# A nanobody against a Dyadobacter Hpt domain

Consider a methionine on a helix of our target, an Hpt domain-containing protein from Dyadobacter. Its flexible, nonpolar side chain belongs to a largely helical site that also includes a short acidic loop. Facing that site is a 122-residue nanobody.

Here is the target: MTLNINSSLDVTYLSQVYGDDASIISMIFEAFVSDSYPRWMGLKQTLDAGNLAEAASVVHGIKPSFTMTGITWLRPKVEEMERAIKANADADTLFNFYAEISAELGPLIPILEEESKRLASL

Here is the starting nanobody: EVQLVESGGGLVQPGGSLRLSCAASGFTLSSYYMSWVRQAPGKGLEWIGRIDDEGDTKYNPSLKSLVTISRDNSKNTLYLQMNSLRAEDTATYYCARLGFIGGRIRFDEFIWGQGTTVTVSS

Co-folded model of the target and the binder:
Amino acid sequence: MTLNINSSLDVTYLSQVYGDDASIISMIFEAFVSDSYPRWMGLKQTLDAGNLAEAASVVHGIKPSFTMTGITWLRPKVEEMERAIKANADADTLFNFYAEISAELGPLIPILEEESKRLASL
Amino acid sequence: EVQLVESGGGLVQPGGSLRLSCAASGFTLSSYYMSWVRQAPGKGLEWIGRIDDEGDTKYNPSLKSLVTISRDNSKNTLYLQMNSLRAEDTATYYCARLGFIGGRIRFDEFIWGQGTTVTVSS
């Protein structure tokens, strides 16, 4: 890929959907950091409060951003979590999904920030 | 409701031309970045190009000489003109609305059409 995007992301998917359009990819990475990730972080409180209807709505709404940002391997886990929320799974089950996905997602945030700035400068 | 409906696919001989249409309803097409993507049988997605909200286009370099993206704002319709078609251009062609609003991306504002199939065969 001519843009040399960090291989921690699904660069094949990004190339297939957005091609060489550095500005679009930069804006997508920025949007994940500024919109999707804060909504994901807020989900912890929603789950702690037992508000499963709101939790399902949040997960459903941010689910596409995992795919579109090139975090494609996490999309199936997010789908599995959504199904568990809708099935009224117990709090420990839902917390384990949240913790597992958060552990993978956290290290990606600085990568997305750095790549967004780099791609915007091209 | 928000919809994208592709049309104009069909059987065409090698060397032929075809214009695909993508009719938008429920939103103003010219306010969004719009793109065309295709998927050949058994293959991954391939980006064709996009048109931004100012009407500027960018294309996949390997397809640039064969395709032209345009729009007719009065008909709220996006077009893909394809020329000198080859057997390898056999694919399902999709249009997409990218969710750029006020300089920000909204992942739940991405809309994909159902696709229209082009078969290039003698």
């Amino acid at each position: 890929m001519t843009l040399n995007i960090n291989s921690s992301l699904d660069v094949t998917y990004l190339s297939q959907v957005y091609g060489d359009d550095a500005s679009i990819i930069s804006m997508i990475f920025e949007a994940f950091v500024s919109d999707s990730y804060p909504r994901w972080m807020g989900l912890k409180q929603t789950l702690d409060a037992g508000n499963l209807a709101e939790a399902a709505s949040v997960v459903h709404g941010i689910k596409p951003s995992f795919t579109m940002t090139g975090i494609t391997w996490l999309r199936p886990k997010v789908e599995e979590m959504e199904r568990a929320i809708k099935a009224n799974a117990d709090a420990d089950t839902l917390f384990n999904f949240y913790a597992e996905i958060s552990a993978e997602l956290g290290p990606l945030i600085p990568i997305l920030e750095e790549e967004s700035k780099r791609l915007a400068s091209l | 409701e928000v919809q994208l409906v592709e049309s104009g696919g069909g059987l065409v001989q090698p060397g032929g031309s075809l214009r695909l249409s993508c009719a938008a309803s429920g939103f103003t097409l010219s306010s969004y970045y719009m793109s065309w993507v295709r998927q050949a049988p058994g293959k991954g997605l391939e980006w064709i190009g996009r048109i931004d909200d100012e009407g500027d286009t960018k294309y996949n370099p390997s397809l640039k000489s064969l395709v032209t993206i345009s729009r007719d704002n009065s008909k709220n319709t996006l077009y893909l003109q394809m020329n000198s078609l080859r057997a390898e251009d056999t694919a399902t062609y999709y249009c997409a609305r990218l969710g750029f609003i006020g300089g920000r991306i909204r992942f739940d504002e991405f809309i994909w059409g159902q696709g229209t199939t082009v078969t290039v065969s003698s």

Residues are numbered sequentially along each chain, without an antibody numbering scheme. Every structure and every effect on binding here is computed, and none is measured.

That methionine is M68. At the start, the binder's CDR3 lies against it and against the target helix running through I24, M27, I28, A31 and F32. CDR1 also touches target I24, CDR2 meets the loop at D20 and D21, and the framework rests on Q16 through G19. Each variant is built on the best design so far, called the template, and compared with it.

## CDR3 and the helical face

We begin with Y33V and F107N. The binder's Y33, in CDR1, touches target I24, while F107, in CDR3, nestles among I28, A31, F32, S65 and M68. Together the substitutions are predicted to impair binding. V33 still reaches I24, but N107 only grazes target G61 and P64. Taking a ring out of a mostly nonpolar patch is a plausible cost, though we cannot separate the two changes.

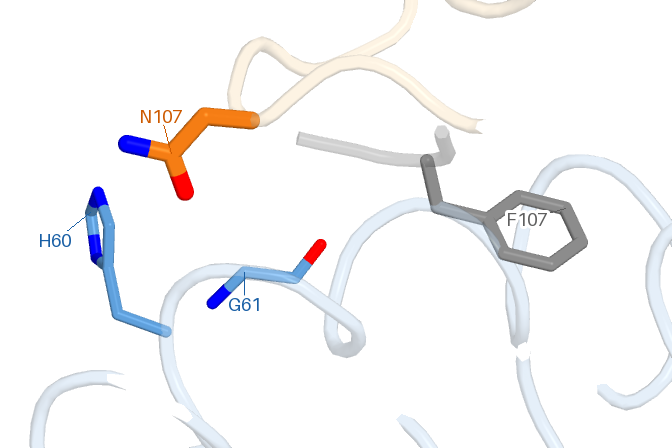
F107N near target H60 and G61, with the old binder laid onto the new pose, the old side chain gray, the new one orange and target residues blue. In every panel, a dashed line is a polar contact in that particular model; the text follows the consensus of the predictions, so the two can differ.

Now take F100I with F107W, both in CDR3. F100 rests on target I24 and M27, and F107 occupies the patch just described. Predicted affinity rises, and this variant becomes the template. I100 keeps only I24. W107 lies against target A31, F32, S36, P64, S65 and M68 and forms a hydrogen bond to D35, while the binder's W47 loses its backbone hydrogen bond with target Q16. Tryptophan offers a broad ring and an NH donor, which may suit a nonpolar patch edged by an acid, although either substitution could contribute.

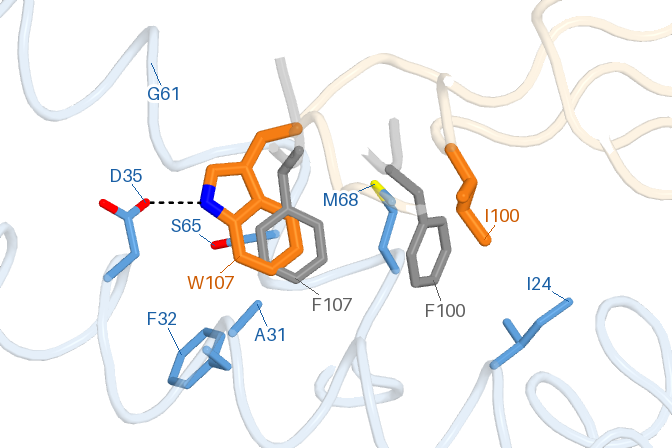
F107W and F100I, with target residues including I24, F32, D35 and M68.

W107S replaces that tryptophan, which spans target F32 and M68 and bonds to D35, with serine. Predicted affinity falls sharply, and the variant yields no reliable bound structure. Serine is presumably too small and polar to stand in for the ring.

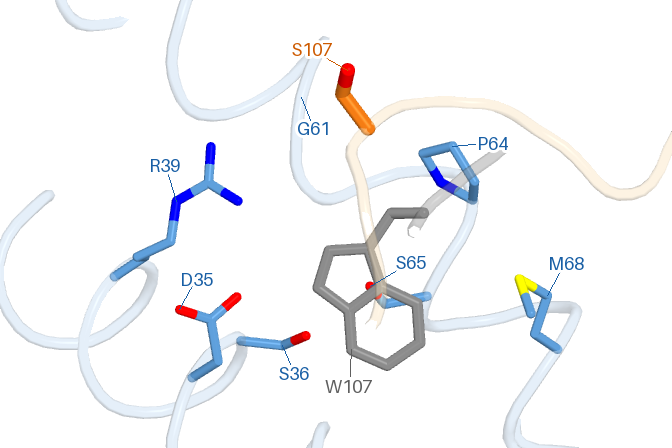
W107S beside target D35, S36, P64, S65 and M68.

What about a nonpolar side chain among those same target residues? W107V is predicted to impair binding severely. Valine retains target S65 and M68 but loses A31, F32, S36, P64 and the bond to D35. Hydrophobic character alone seems insufficient without the reach to span the patch.

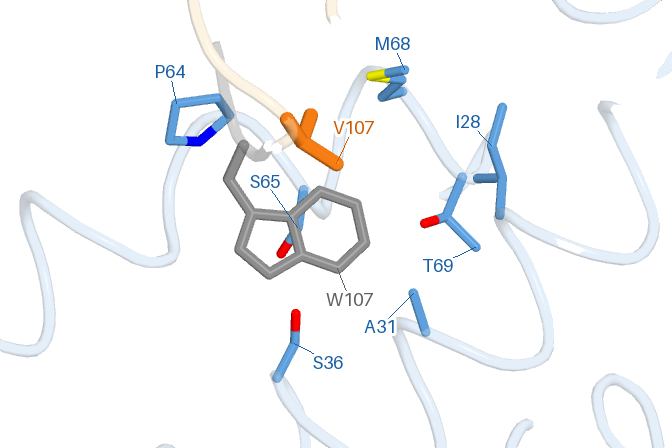
W107V among target I28, A31, S65 and M68.

## The acidic loop and the CDR3 contacts

The next variant combines Y33V with R50Y. Both original residues touch target I24, and R50, in CDR2, also makes a salt bridge with target D21. The predicted loss of affinity is large. No dependable pose emerges, so we have no new contacts to read. Losing the charge pair is one possible cause, but the smaller residue at 33 may matter too.

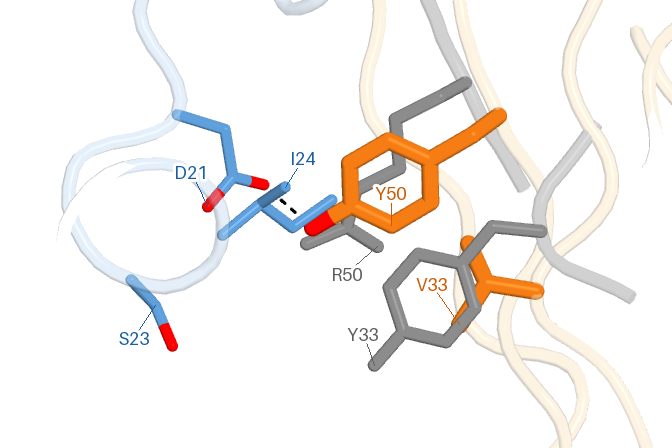
R50Y and Y33V, with target D21, S23 and I24.

In CDR3, we pair I105F with E109D. I105 lies on target M27, I28 and A31, while E109 touches target P64 and forms a salt bridge with R75. This combination is predicted to impair binding. F105 keeps the isoleucine's partners and adds M68, whereas D109 makes no lasting contact. Aspartate carries the same charge as glutamate but is one carbon shorter, perhaps too short to reach R75.

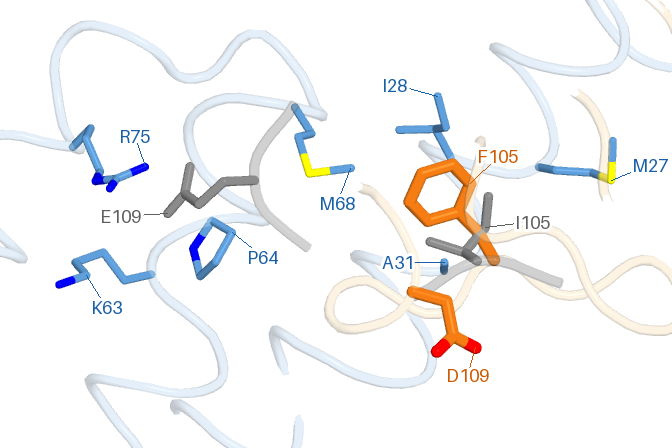
I105F and E109D, with target M27, I28, A31, P64, M68 and R75.

R50Y by itself replaces the arginine that pairs with target D21 and leans on I24. Predicted affinity falls steeply. Tyrosine touches both residues and even forms a hydrogen bond to D21, so contact survives. The likely lesson is that a neutral donor makes a poor replacement for a positive charge facing this aspartate.

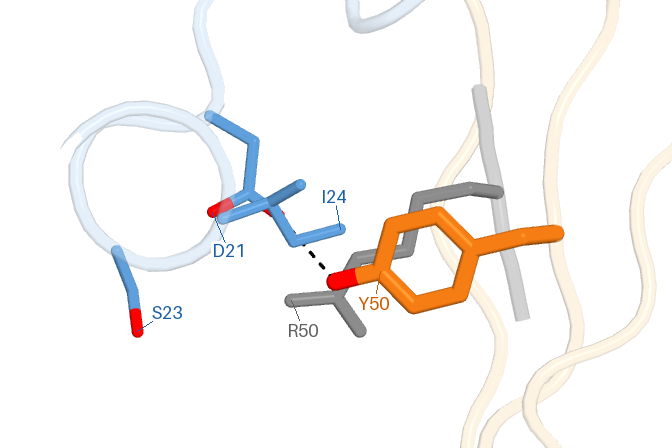
R50Y beside target D21, S23 and I24.

K58L and I100R come together. In the template, K58 of CDR2 rests against target D21, and I100 against target I24. Binding is predicted to be greatly impaired. L58 still touches D21, but R100 finds no steady partner. The variant removes a positive charge near an acid and places one by a nonpolar surface, and either mismatch could be responsible.

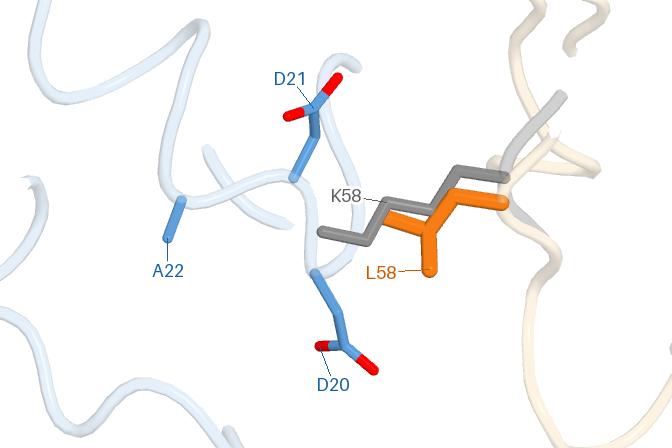
K58L next to target D20, D21 and A22.

Next are I100L, at the contact with target I24, and W107H, at the ring that covers F32 and M68 and bonds to D35. Predicted affinity falls a long way, and the modelled placement is too uncertain to interpret. Histidine can donate a hydrogen bond, but its smaller, more polar ring may cover the patch poorly. The leucine's share is unknown.

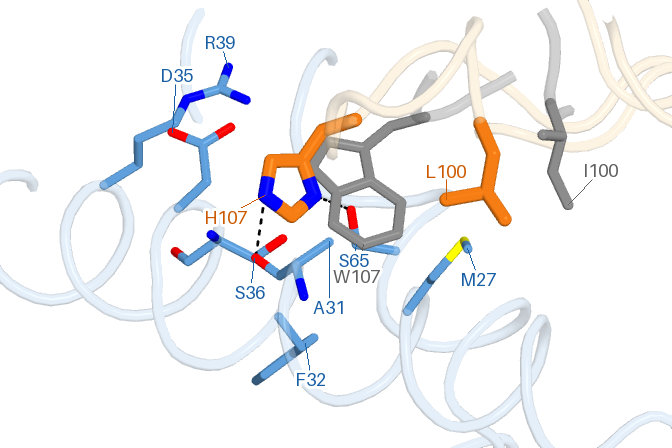
W107H and I100L, with target M27, A31, F32 and D35.

Now consider I105F alone, where isoleucine meets target M27, I28 and A31. Predicted affinity is essentially unchanged, and the template keeps I105. The ring again adds M68, while contacts elsewhere are both gained and lost, so an extra contact need not bring a benefit. This result also points to E109D as the likely liability in the earlier pair.

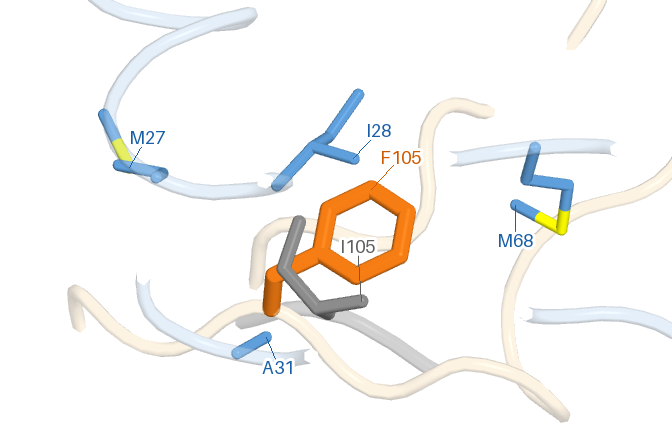
I105F against target M27, I28, A31 and M68.

K58T shortens the CDR2 side chain lying against target D21. The substitution is predicted to impair binding. Threonine only brushes the aspartate. Although the lysine shows no salt bridge, its length and its positive charge near target D20 and D21 probably help.

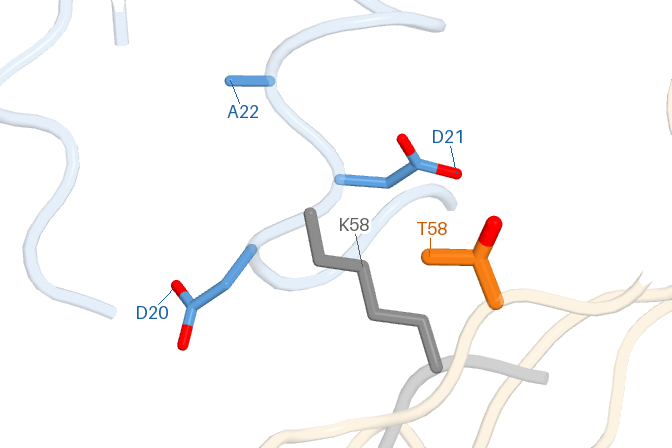
K58T beside target D20, D21 and A22.

## The CDR3 segment by P64 and M68

D108E lengthens a CDR3 aspartate that makes only glancing contact with target P64 and M68. Predicted affinity rises substantially, and this variant becomes the template, carrying I100 and W107 with it. Yet E108 skims those same residues just as lightly. The contacts do not explain the gain.

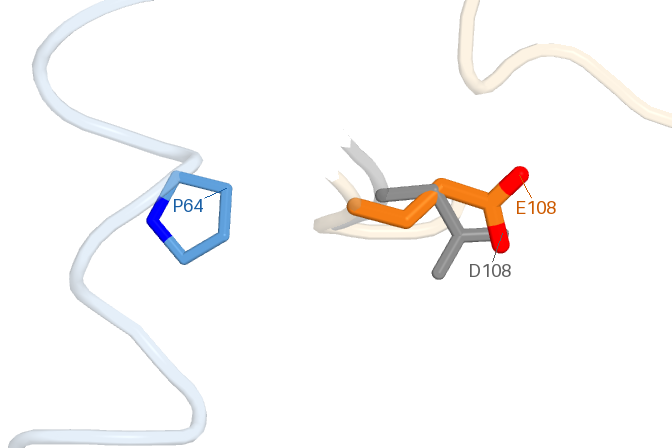
D108E near target P64.

On this template, I105Y puts tyrosine where isoleucine touches target M27, I28 and A31. It is predicted to impair binding strongly. Y105 keeps M27 and A31 but loses I28, while the binder's I100 picks up M27 and I28. Phenylalanine is tolerated here, albeit on the previous template, so the likely trouble is the added hydroxyl in nonpolar surroundings.

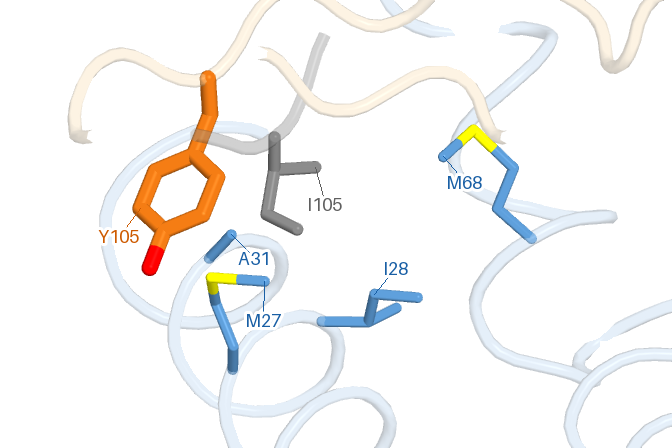
I105Y with target M27, I28, A31 and M68.

W107F returns to the starting residue, replacing a tryptophan that now touches target A31, F32, S36, S65 and M68 and bonds to D35. Predicted affinity falls. Phenylalanine keeps most of those partners and gains I28, but gives up S36 and the hydrogen bond. The binder's E109 also loses target P64 and its salt bridge with R75. Here the tryptophan's advantage is isolated, and it may come both from its own contacts and from how it positions the neighbouring part of CDR3.

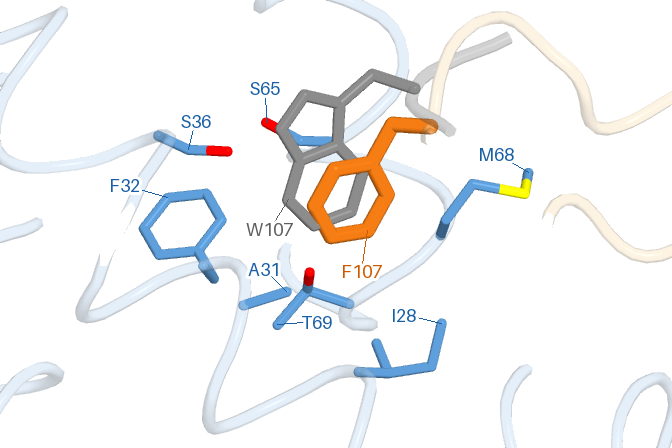
W107F among target I28, A31, F32, S36, S65 and M68.

## Across the three CDRs

In CDR1, Y33W replaces a tyrosine that, in this template, touches target I24 and forms a hydrogen bond to D21. The change is predicted to impair binding. W33 loses both interactions and meets target M27 instead. Tyrosine appears well matched to this boundary, with a ring for the isoleucine and a hydroxyl for the aspartate.

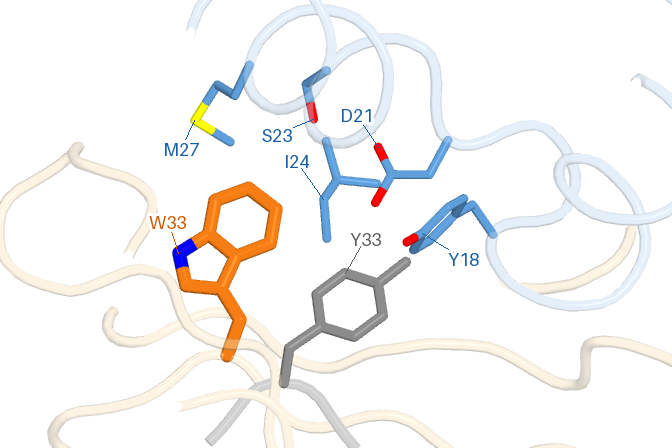
Y33W with target Y18, D21, I24 and M27.

Another variant joins W107F to E109L, altering the ring that bonds to target D35 and the glutamate that meets P64 and R75. Predicted affinity falls below the template's. F107 makes the same contacts as it does alone, and L109 has no stable partner. Leucine cannot form a salt bridge, but W107F already loses that bridge by itself, so we cannot assign the leucine a separate cost.

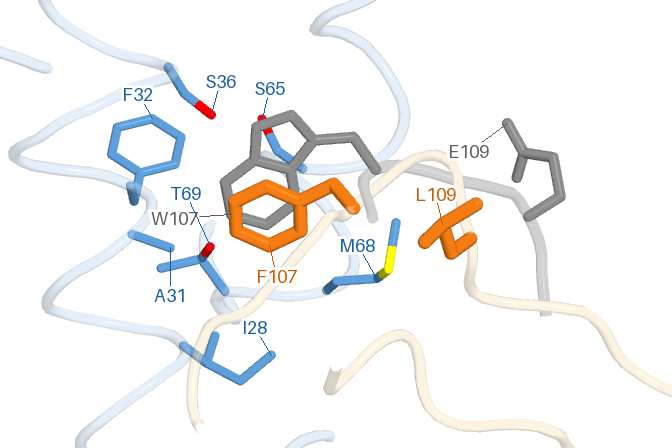
W107F and E109L, with target I28, A31, F32, S65 and M68.

Near the start of CDR3, we have L98P with G99H. L98 rests on target Y18, and G99 scarcely reaches target M68. The pair is predicted to impair binding markedly. P98 loses Y18, and H99 still only grazes M68. Adding proline and removing glycine both restrict the backbone, so a change in loop shape may compound the lost contact.

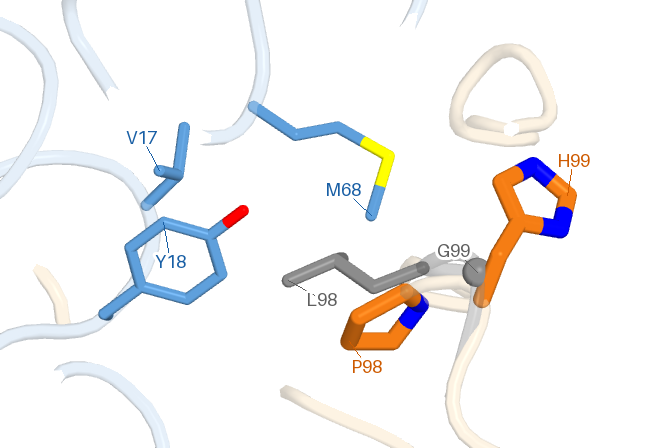
L98P and G99H near target V17, Y18 and M68.

In CDR2, R50H replaces the arginine that forms the salt bridge with target D21. We see a large fall in predicted affinity. Histidine forms a hydrogen bond to D21 and touches both D21 and I24, much as tyrosine does. Because histidine is mostly uncharged at neutral pH, this again suggests that the position needs its charge.

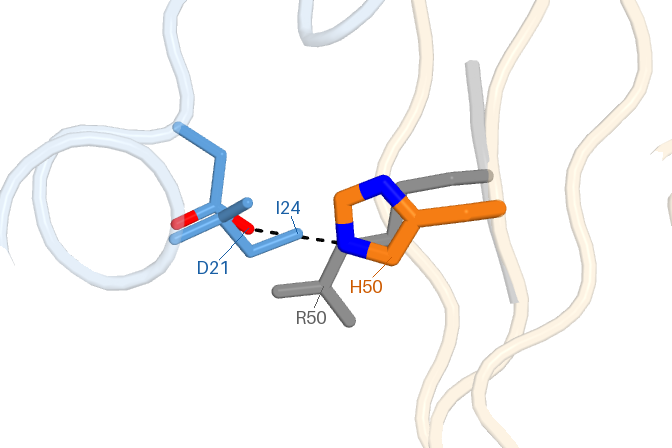
R50H with target D21 and I24.

## The whole interface

The best design carries F100I, F107W and D108E. It is predicted to bind far better than the starting nanobody, and its interface is modelled with confidence.

Its sequence is: EVQLVESGGGLVQPGGSLRLSCAASGFTLSSYYMSWVRQAPGKGLEWIGRIDDEGDTKYNPSLKSLVTISRDNSKNTLYLQMNSLRAEDTATYYCARLGIIGGRIRWEEFIWGQGTTVTVSS

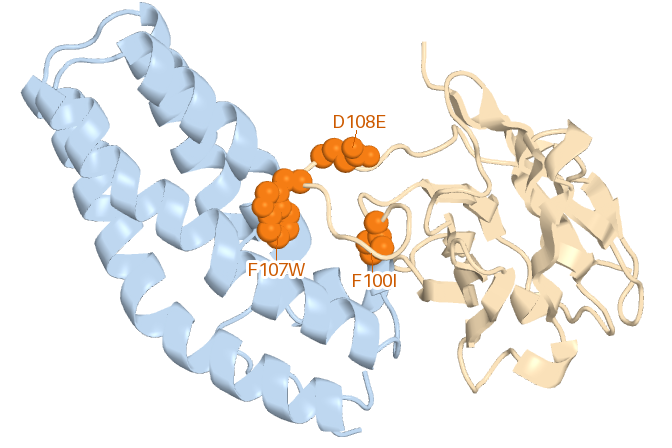
The whole final complex, with the target pale blue, the binder pale orange and the side chains that differ from the start as orange spheres.

So what does this target want? On the helical face, the predictions favor a large aromatic residue at binder position 107, preferably tryptophan, which covers target F32 and M68 while bonding to D35. At 105 they favor a nonpolar side chain, isoleucine or phenylalanine. At 108 they strongly prefer glutamate to aspartate, for reasons the contacts leave open, and at 109 glutamate seems to supply the reach to target R75. Nonpolar L98 and I100 cover target Y18 and I24, though the evidence for them comes only from paired substitutions.

At the acidic loop, the predictions favor surrounding target D21 with the binder's arginine at 50, lysine at 58 and tyrosine at 33. They argue against trading that arginine's salt bridge for a neutral hydrogen bond, shrinking the ring at 107, placing tyrosine at 105, or combining proline at 98 with histidine at 99.